Fitting a Helical Minibinder to an XRE Family Regulator

A site that mixes oily and charged side chains poses an awkward chemical problem. Methionines and aromatic rings can reward close packing, while the arginines and aspartates nearby are costly to strip of water unless they find a partner. Such a surface appears on our target, an XRE family transcriptional regulator from Actinomycetota.

The target sequence, possibly one domain of the protein, is: MGRLRARGATSCQYALYMMRWLDRPPEDFLTGASSATGDPTLPAAGPDARLRWNLPQLHDALNRRRQDEALTWAQLAAELDCTPARLTNLRTAREADMALAMRVTQWLALPAARFIHPVTAEDLAAR

The starting minibinder, 64 residues long, is: QEEREEREDELLDFMEEMLDNDDFGGDDNFDFIISIFRSIAAPLASSGSPRASRVLRRMHRRIR

A model of the two together, with the target as the first chain:
């Protein structure tokens, strides 16, 4: 039966699992050309691990680049076609909004794989 | 061969469960998941899987 289902996987975890199963990066599923440079290959995950967005790391990278370009959060949100609240929610969200996360990595011109990492089932349960 | 078929069945089980969920259309990740479902189900349907063909038809009804 479904080992992935039985472990309380979220829709984001299923999506990343399926993309890894297909051996295709998330950028393949964007509606336009990807601006990312570098290796888009998703990291491997062992049988007891799932792929997950490292949203604090993503937000930290976004914030550093925002500061380097001397943008306010409101100006950045306008560039990302979202509200500033959505950017704040990104850092602390339990589950990734993949559409927003992909907009952020596209703005950074970095592959999503830089911000996706394996997390063991033990680590997921401990939260 | 048998292990591959089991994983394919697991993925089809998941797709059917998600399509049965009335809240699925409201999920933030809907567009990504639909694109992935098509990438998995289309090759299986082409190889003769009736189950995969049914999943594709259900999916098309949900997206128009």
């Amino acid at each position: 039966m479904g080992r992935l289902r039985a472990r309380g996987a979220t829709s984001c975890q299923y999506a990343l699992y399926m993309m890894r199963w297909l051996d295709r990066p998330p950028e393949d599923f964007l509606t336009g050309a990807s601006s990312a440079t570098g290796d888009p290959t998703l990291p491997a995950a062992g049988p007891d691990a799932r792929l997950r967005w490292n949203l604090p790391q993503l937000h930290d990278a976004l914030n550093r680049r925002r500061q380097d370009e001397a943008l306010t959060w409101a100006q950045l949100a306008a560039e990302l076609d979202c509200t500033p609240a959505r950017l704040t929610n990104l850092r602390t969200a339990r589950e990734a909004d993949m559409a927003l996360a992909m907009r952020v990595t596209q703005w950074l011109a970095l592959p999503a794989a830089r911000f996706i990492h394996p997390v063991t089932a033990e680590d997921l349960a401990a939260r | 061969q048998e292990e591959r078929e089991e994983r394919e069945d697991e993925l089809l089980d998941f797709m059917e469960e998600m399509l049965d969920n009335d809240d699925f259309g409201g999920d933030d990740n809907f567009d990504f998941i639909i694109s992935i479902f098509r990438s998995i189900a289309a090759p299986l349907a082409s190889s003769g899987s009736p189950r995969a063909s049914r999943v594709l038809r259900r999916m098309h009804r949900r997206i128009r």

All structures and outcomes here are computed, and none has been measured. At the start, the binder's first helix lies against target Y14, Y17, M18 and W21, while its second runs across target M18 and F29 toward M98. At each step, a script mutates the best design so far, the incumbent, and the result is compared with it.

Which way does N29D shift affinity? Binder N29 hydrogen-bonds to target S11 and the backbone of M98, and rests against M98. Neither way, by the prediction, so the starting design stays. The aspartate keeps the S11 bond and finds the backbone of target A99, but it also brings a negative charge near target D97. Similar bonding from a similar shape probably explains the tie.

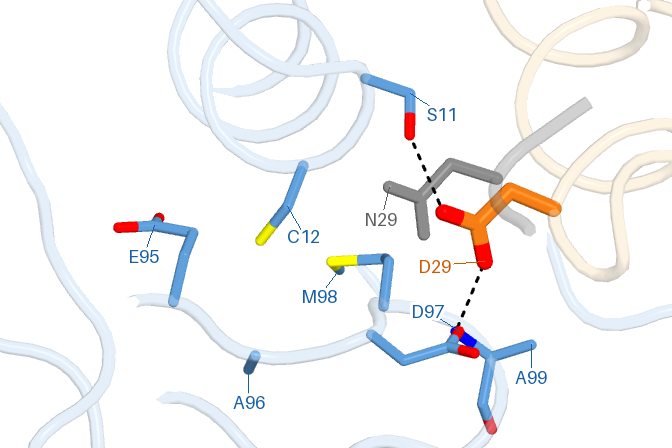
Binder N29D near target S11, D97, M98 and A99, with the old side chain gray, the new one orange and target residues blue. In every panel, a dashed line is a polar contact in that particular model; the text follows the consensus of the predictions, so the two can differ.

Would D27H, S39K and I40G together tighten or loosen the grip? Binder D27 hydrogen-bonds to target S11, S39 grazes L22, R24 and F29, and I40 nestles against M18, W21 and L22. They are predicted to loosen it and are dropped. The model cannot place this binder reliably. Glycine removes a hydrophobic side chain and destabilizes helices, making it a suspect, though a lysine near target R24 could also hurt.

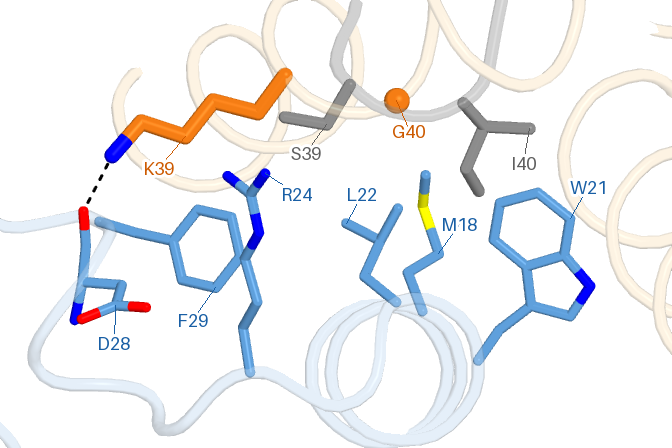
Binder S39K and I40G near target M18, W21, L22, R24 and F29.

Does E10R give the target a stronger partner? Binder E10 has no consistent contact with it. No, the computed partner is about equivalent, and the incumbent stands. The arginine only skims target Y17, so reversing this charge seems to matter little here.

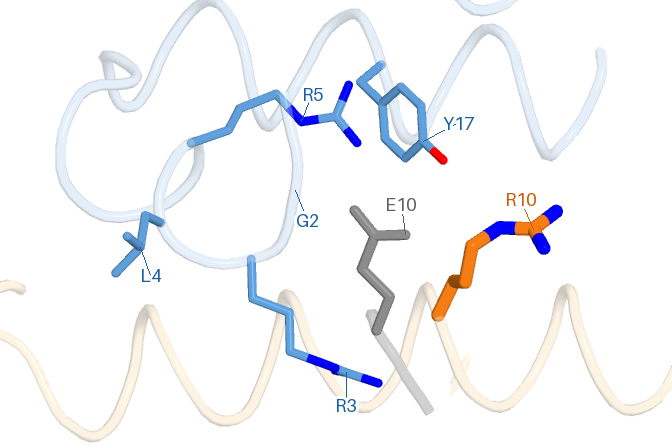
Binder E10R near target R5 and Y17.

In which direction do D28E and N29D move affinity? Binder D28 sits near the like-charged target D97, and N29 bonds to target S11 and the M98 backbone. Predicted affinity hardly moves, and neither mutation is kept. The longer E28 forms salt bridges with target R86 and R103, but both new side chains lie close to D97. Attraction and repulsion may roughly cancel.

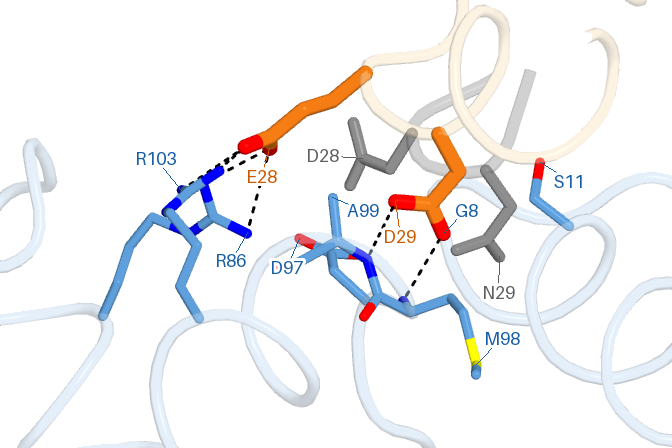
Binder D28E and N29D near target S11, R86, D97 and R103.

Would S35A with S39D make the hold firmer or looser? Both binder serines brush target F29, and S39 also brushes L22 and R24. Likely neither, the model says, so the pair is left behind. A35 stays in light contact, while D39 leans on F29 and forms a salt bridge with R24. Exposed ion pairs compete with water, which may be why this one brings no clear gain.

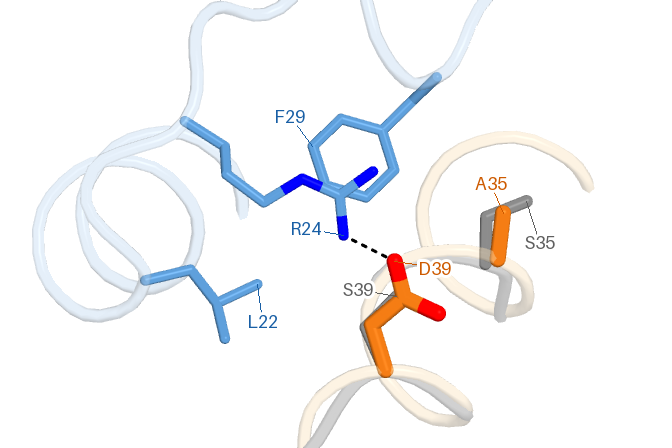
Binder S35A and S39D near target L22, R24 and F29.

Is the binder a stronger partner with L11K? Binder L11 lies against target Y17, M18 and W21. No, it is predicted to be weaker, and the leucine stays. No trustworthy complex emerges, but the likely trouble is a charge placed in a hydrophobic patch with nothing to balance it.

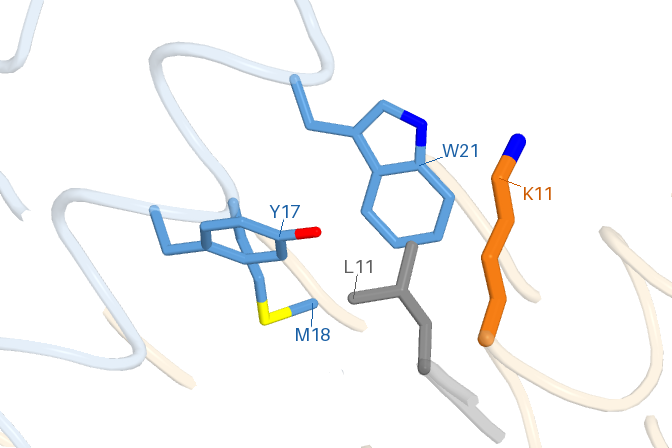
Binder L11K near target Y17, M18 and W21.

Where do D13E, I36L and F37P send affinity? Binder D13 makes no lasting contact, I36 sits among target A15, M18, M19 and F29, and F37 touches target M18. Downward, in the prediction, and all are discarded. The binding arrangement becomes uncertain. Proline lacks the backbone NH that a helix needs and could distort the second helix, although its effect cannot be separated from the others.

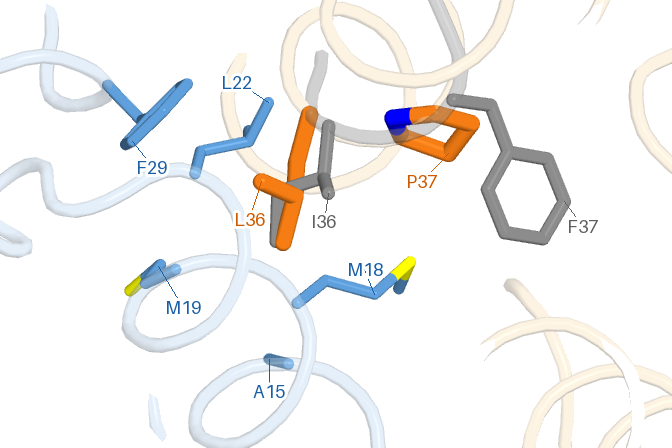
Binder I36L and F37P near target A15, M18, M19 and F29.

Would L11V, N29H and F37W tighten or loosen the grip? Binder L11 covers target Y17, M18 and W21, N29 bonds to S11 and the M98 backbone, and F37 meets M18. They are predicted to tighten it, and this design becomes the incumbent. V11 keeps Y17 and W21, W37 keeps M18, and H29 retains the S11 bond while fitting against S11, C12 and M98. Elsewhere, binder M15 reaches target M18 and binder E10 pairs with target R50, though binder D27 loses its bond to S11. The fit may be better overall, but no single mutation can claim the credit.

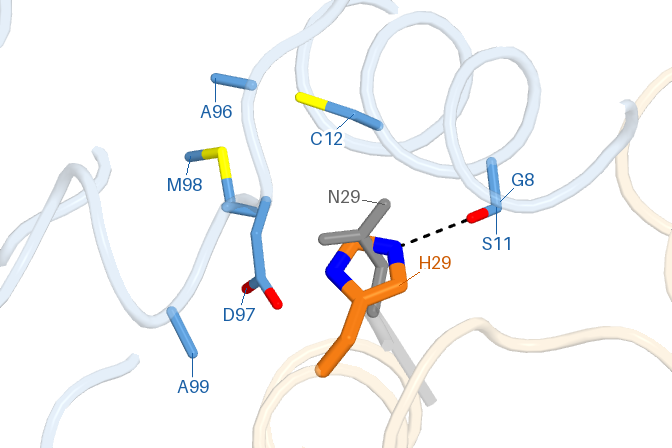
Binder N29H near target S11, C12 and M98.

Do E17L and S35Q make a stronger partner? In the new incumbent, binder E17 touches and hydrogen-bonds to target Y14, and S35 bonds to the backbone of target F29. No, the modelled partner is weaker, and both are dropped. L17 and Q35 still touch those residues, but the hydrogen bonds are gone, and binder H29 and I33 slip from target C12 and A15. Plain contact apparently does not make up for these losses.

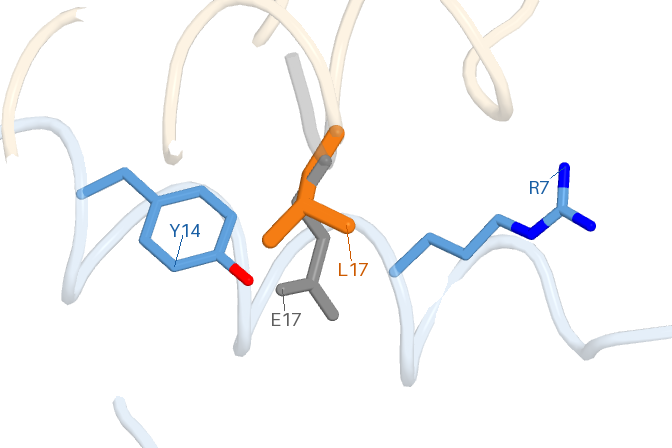
Binder E17L near target Y14.

Which way does F14V shift affinity? Binder F14 rests against target Y14 and Y17. Upward, by the prediction, giving a new incumbent. Valine keeps both tyrosines and also touches target R50. Binder R7 gains a backbone hydrogen bond to target W21, and the binder's M18 meets the target's M18, although salt bridges to target R50 and R86 disappear. The smaller side chain may let the first helix settle more snugly.

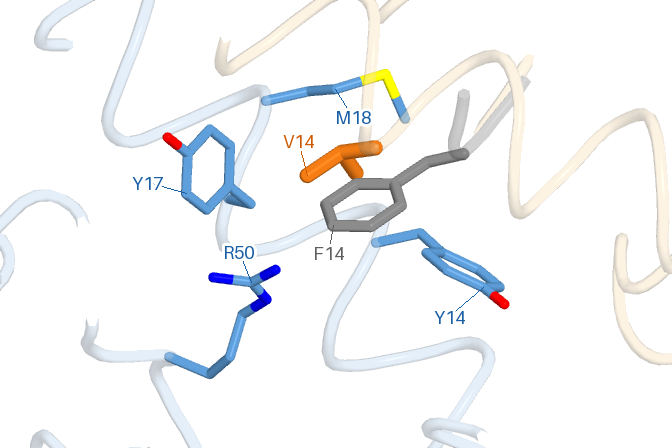
Binder F14V near target Y14, Y17, M18 and R50.

Would M18V make the hold firmer or looser? Binder M18 presses against target Y14 and M18. Much looser, the model predicts, so methionine stays. Valine makes only glancing contact with target L4 and Y14. Binder R7 also loses its backbone bond to target W21, and V14 leaves target Y17. This position seems to need the reach of a long, flexible side chain.

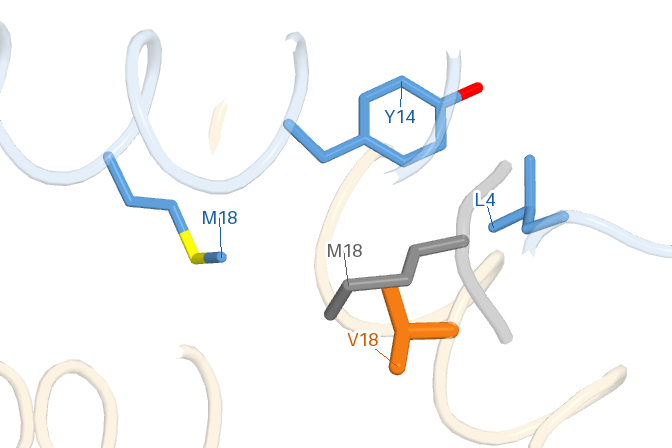
Binder M18V near target L4, Y14 and M18.

Do V11I, M15F and D28W give the target a stronger partner? Binder V11 touches target Y17 and W21, M15 touches M18, and D28 now lies against A99. No, a far weaker one is predicted, and none is kept. The larger residues all find contacts, with I11 and F15 on target M18 and W28 on M98 and A99. Yet the binder shifts, and its P43 and L44 come away from target W21. The combined bulk may be pushing the helices out of place.

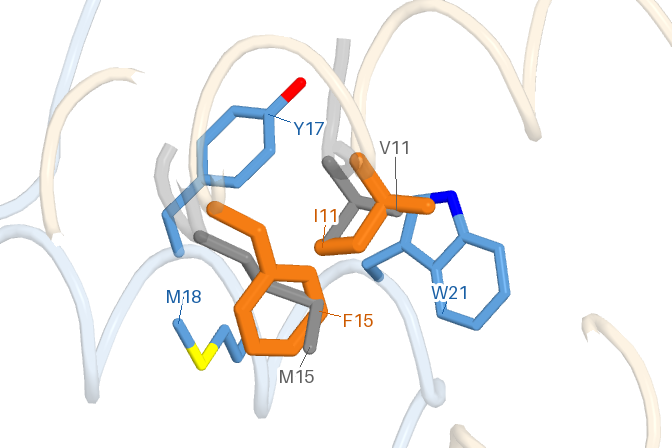
Binder V11I and M15F near target Y17, M18 and W21.

In which direction do R7Q and D28V move affinity? Binder R7 lies along target W21 and hydrogen-bonds to it, while D28 touches target A99. Computed affinity drops, and the incumbent holds. Q7 merely skims target Y17, R20 and W21, and V28 has no stable contact. The binder moves, its V14 and M15 losing target Y17 and M18. Losing the arginine's hold on W21 is a plausible cause, though D28V may share the blame.

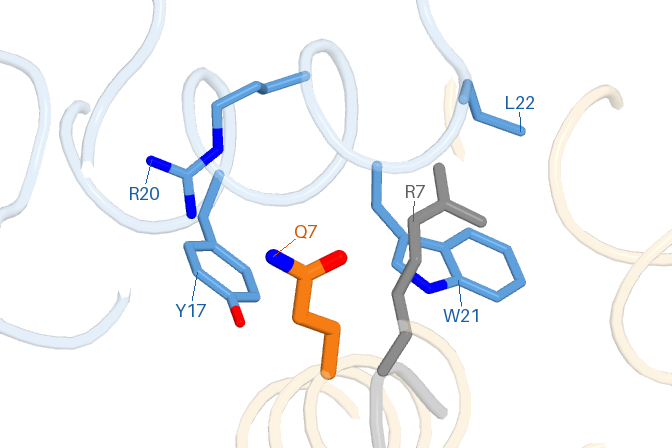
Binder R7Q near target Y17, R20 and W21.

Would E10R with D28E tighten or loosen the grip? Binder E10 now rests against target P47, and D28 against A99. They are predicted to tighten it greatly, and the design takes over as incumbent. E28 keeps A99 and forms a salt bridge with target R103, despite the nearby D97. R10 only brushes target Y17, P47 and D48, and binder F32 gains contact with A99.

Both mutations appeared in earlier ties, E10R alone and D28E alongside N29D. The binder has changed since, and E28 now has a histidine next door instead of another acid, which may let its salt bridge pay off. The two mutations are not separated in this background, so their shares remain unknown.

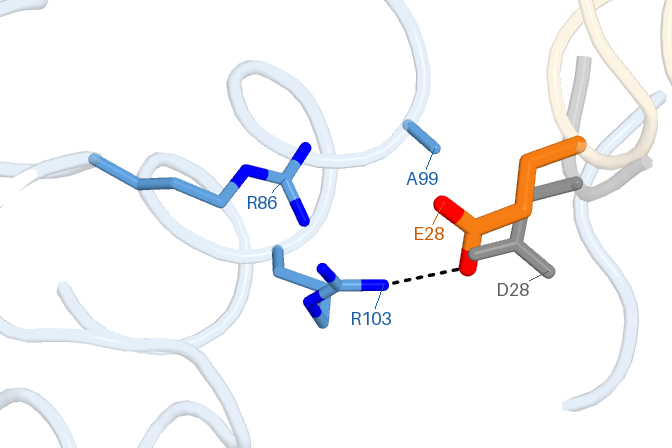
Binder D28E near target R86, A99 and R103.

Does S35D make a stronger partner? Binder S35 sits against target F29. No, the predicted partner is far weaker, and serine is retained. The aspartate still touches F29, but binder F32 loses target L30 and A99, and binder H29 loses target T10. These contacts only partly explain so large a drop. Alanine was tolerated here alongside S39D, so the problem may be a charge against an aromatic ring more than the missing hydroxyl.

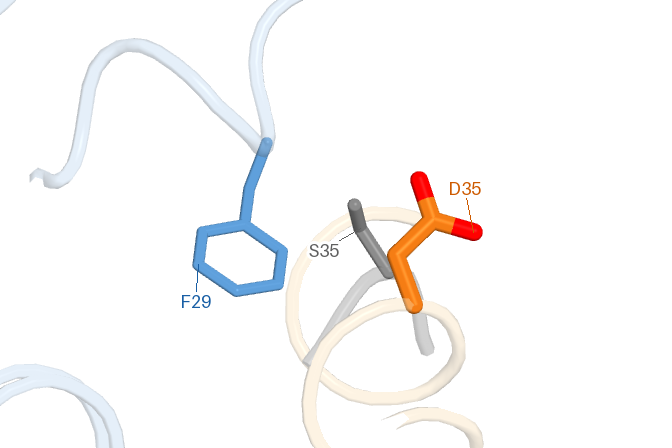
Binder S35D beside target F29.

Where do D23N, H29T and I40W send affinity? Binder D23, in the loop between the helices, forms a salt bridge with target R5, bonds to the S11 backbone and touches Y14. H29 lies against target T10 and C12, and I40 against M18, W21 and L22. Sharply downward, in the prediction, and all are rejected. The model finds no dependable placement. Removing the loop's charge, shrinking the histidine or crowding in a tryptophan could each be responsible.

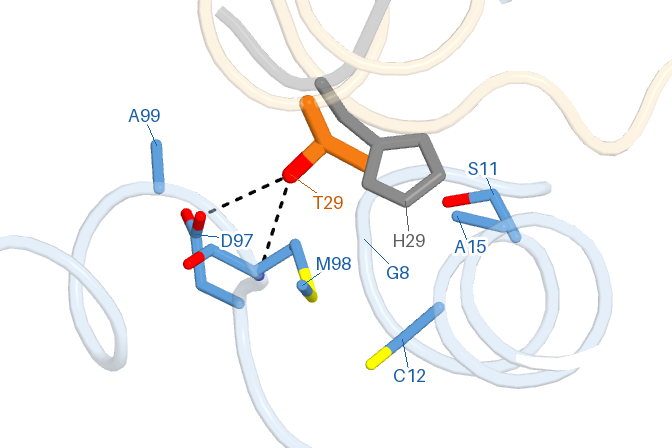
Binder H29T near target S11, C12 and M98.

The best design overall therefore carries E10R, L11V, F14V, D28E, N29H and F37W. It is predicted to bind far better than the start, with a confidently modelled interface.

Its sequence is: QEEREEREDRVLDVMEEMLDNDDFGGDEHFDFIISIWRSIAAPLASSGSPRASRVLRRMHRRIR

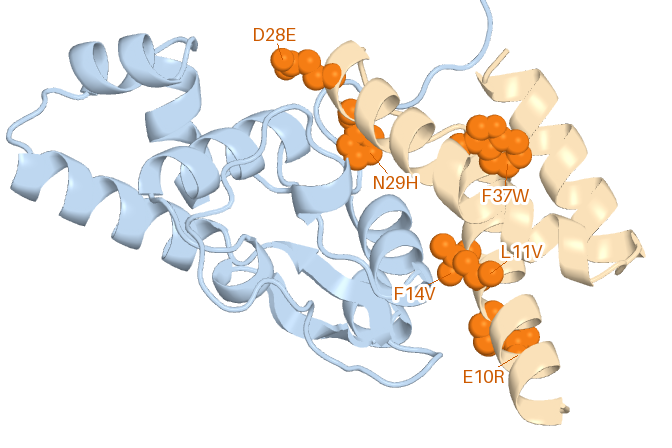
The final complex, with the target pale blue, the binder pale orange and side chains that differ from the start as orange spheres.

What does this target want? The predictions favor a hydrophobic core of well-matched sizes. On the binder's first helix, that means compact valines at 11 and 14 against target Y14, Y17 and W21, a long methionine at 18, and M15 on target M18. On the second, F32 covers target F29, M98 and M102, while I36 and I40 meet the patch around target M18. Those three are supported mainly by their contacts, since none is mutated alone.

Around this core, the predictions favor polar residues with specific partners: binder R7 at target W21, E17 at Y14 and R50, D23 at R5, and E28 at R103, with H29 against T10 and C12 and a small, neutral residue at 35. They disfavor lysine at 11, aspartate at 35 and valine at 18. With less certainty, because the mutations come in groups, they also warn against glycine or proline in the second helix and against enlarging several interface residues at once.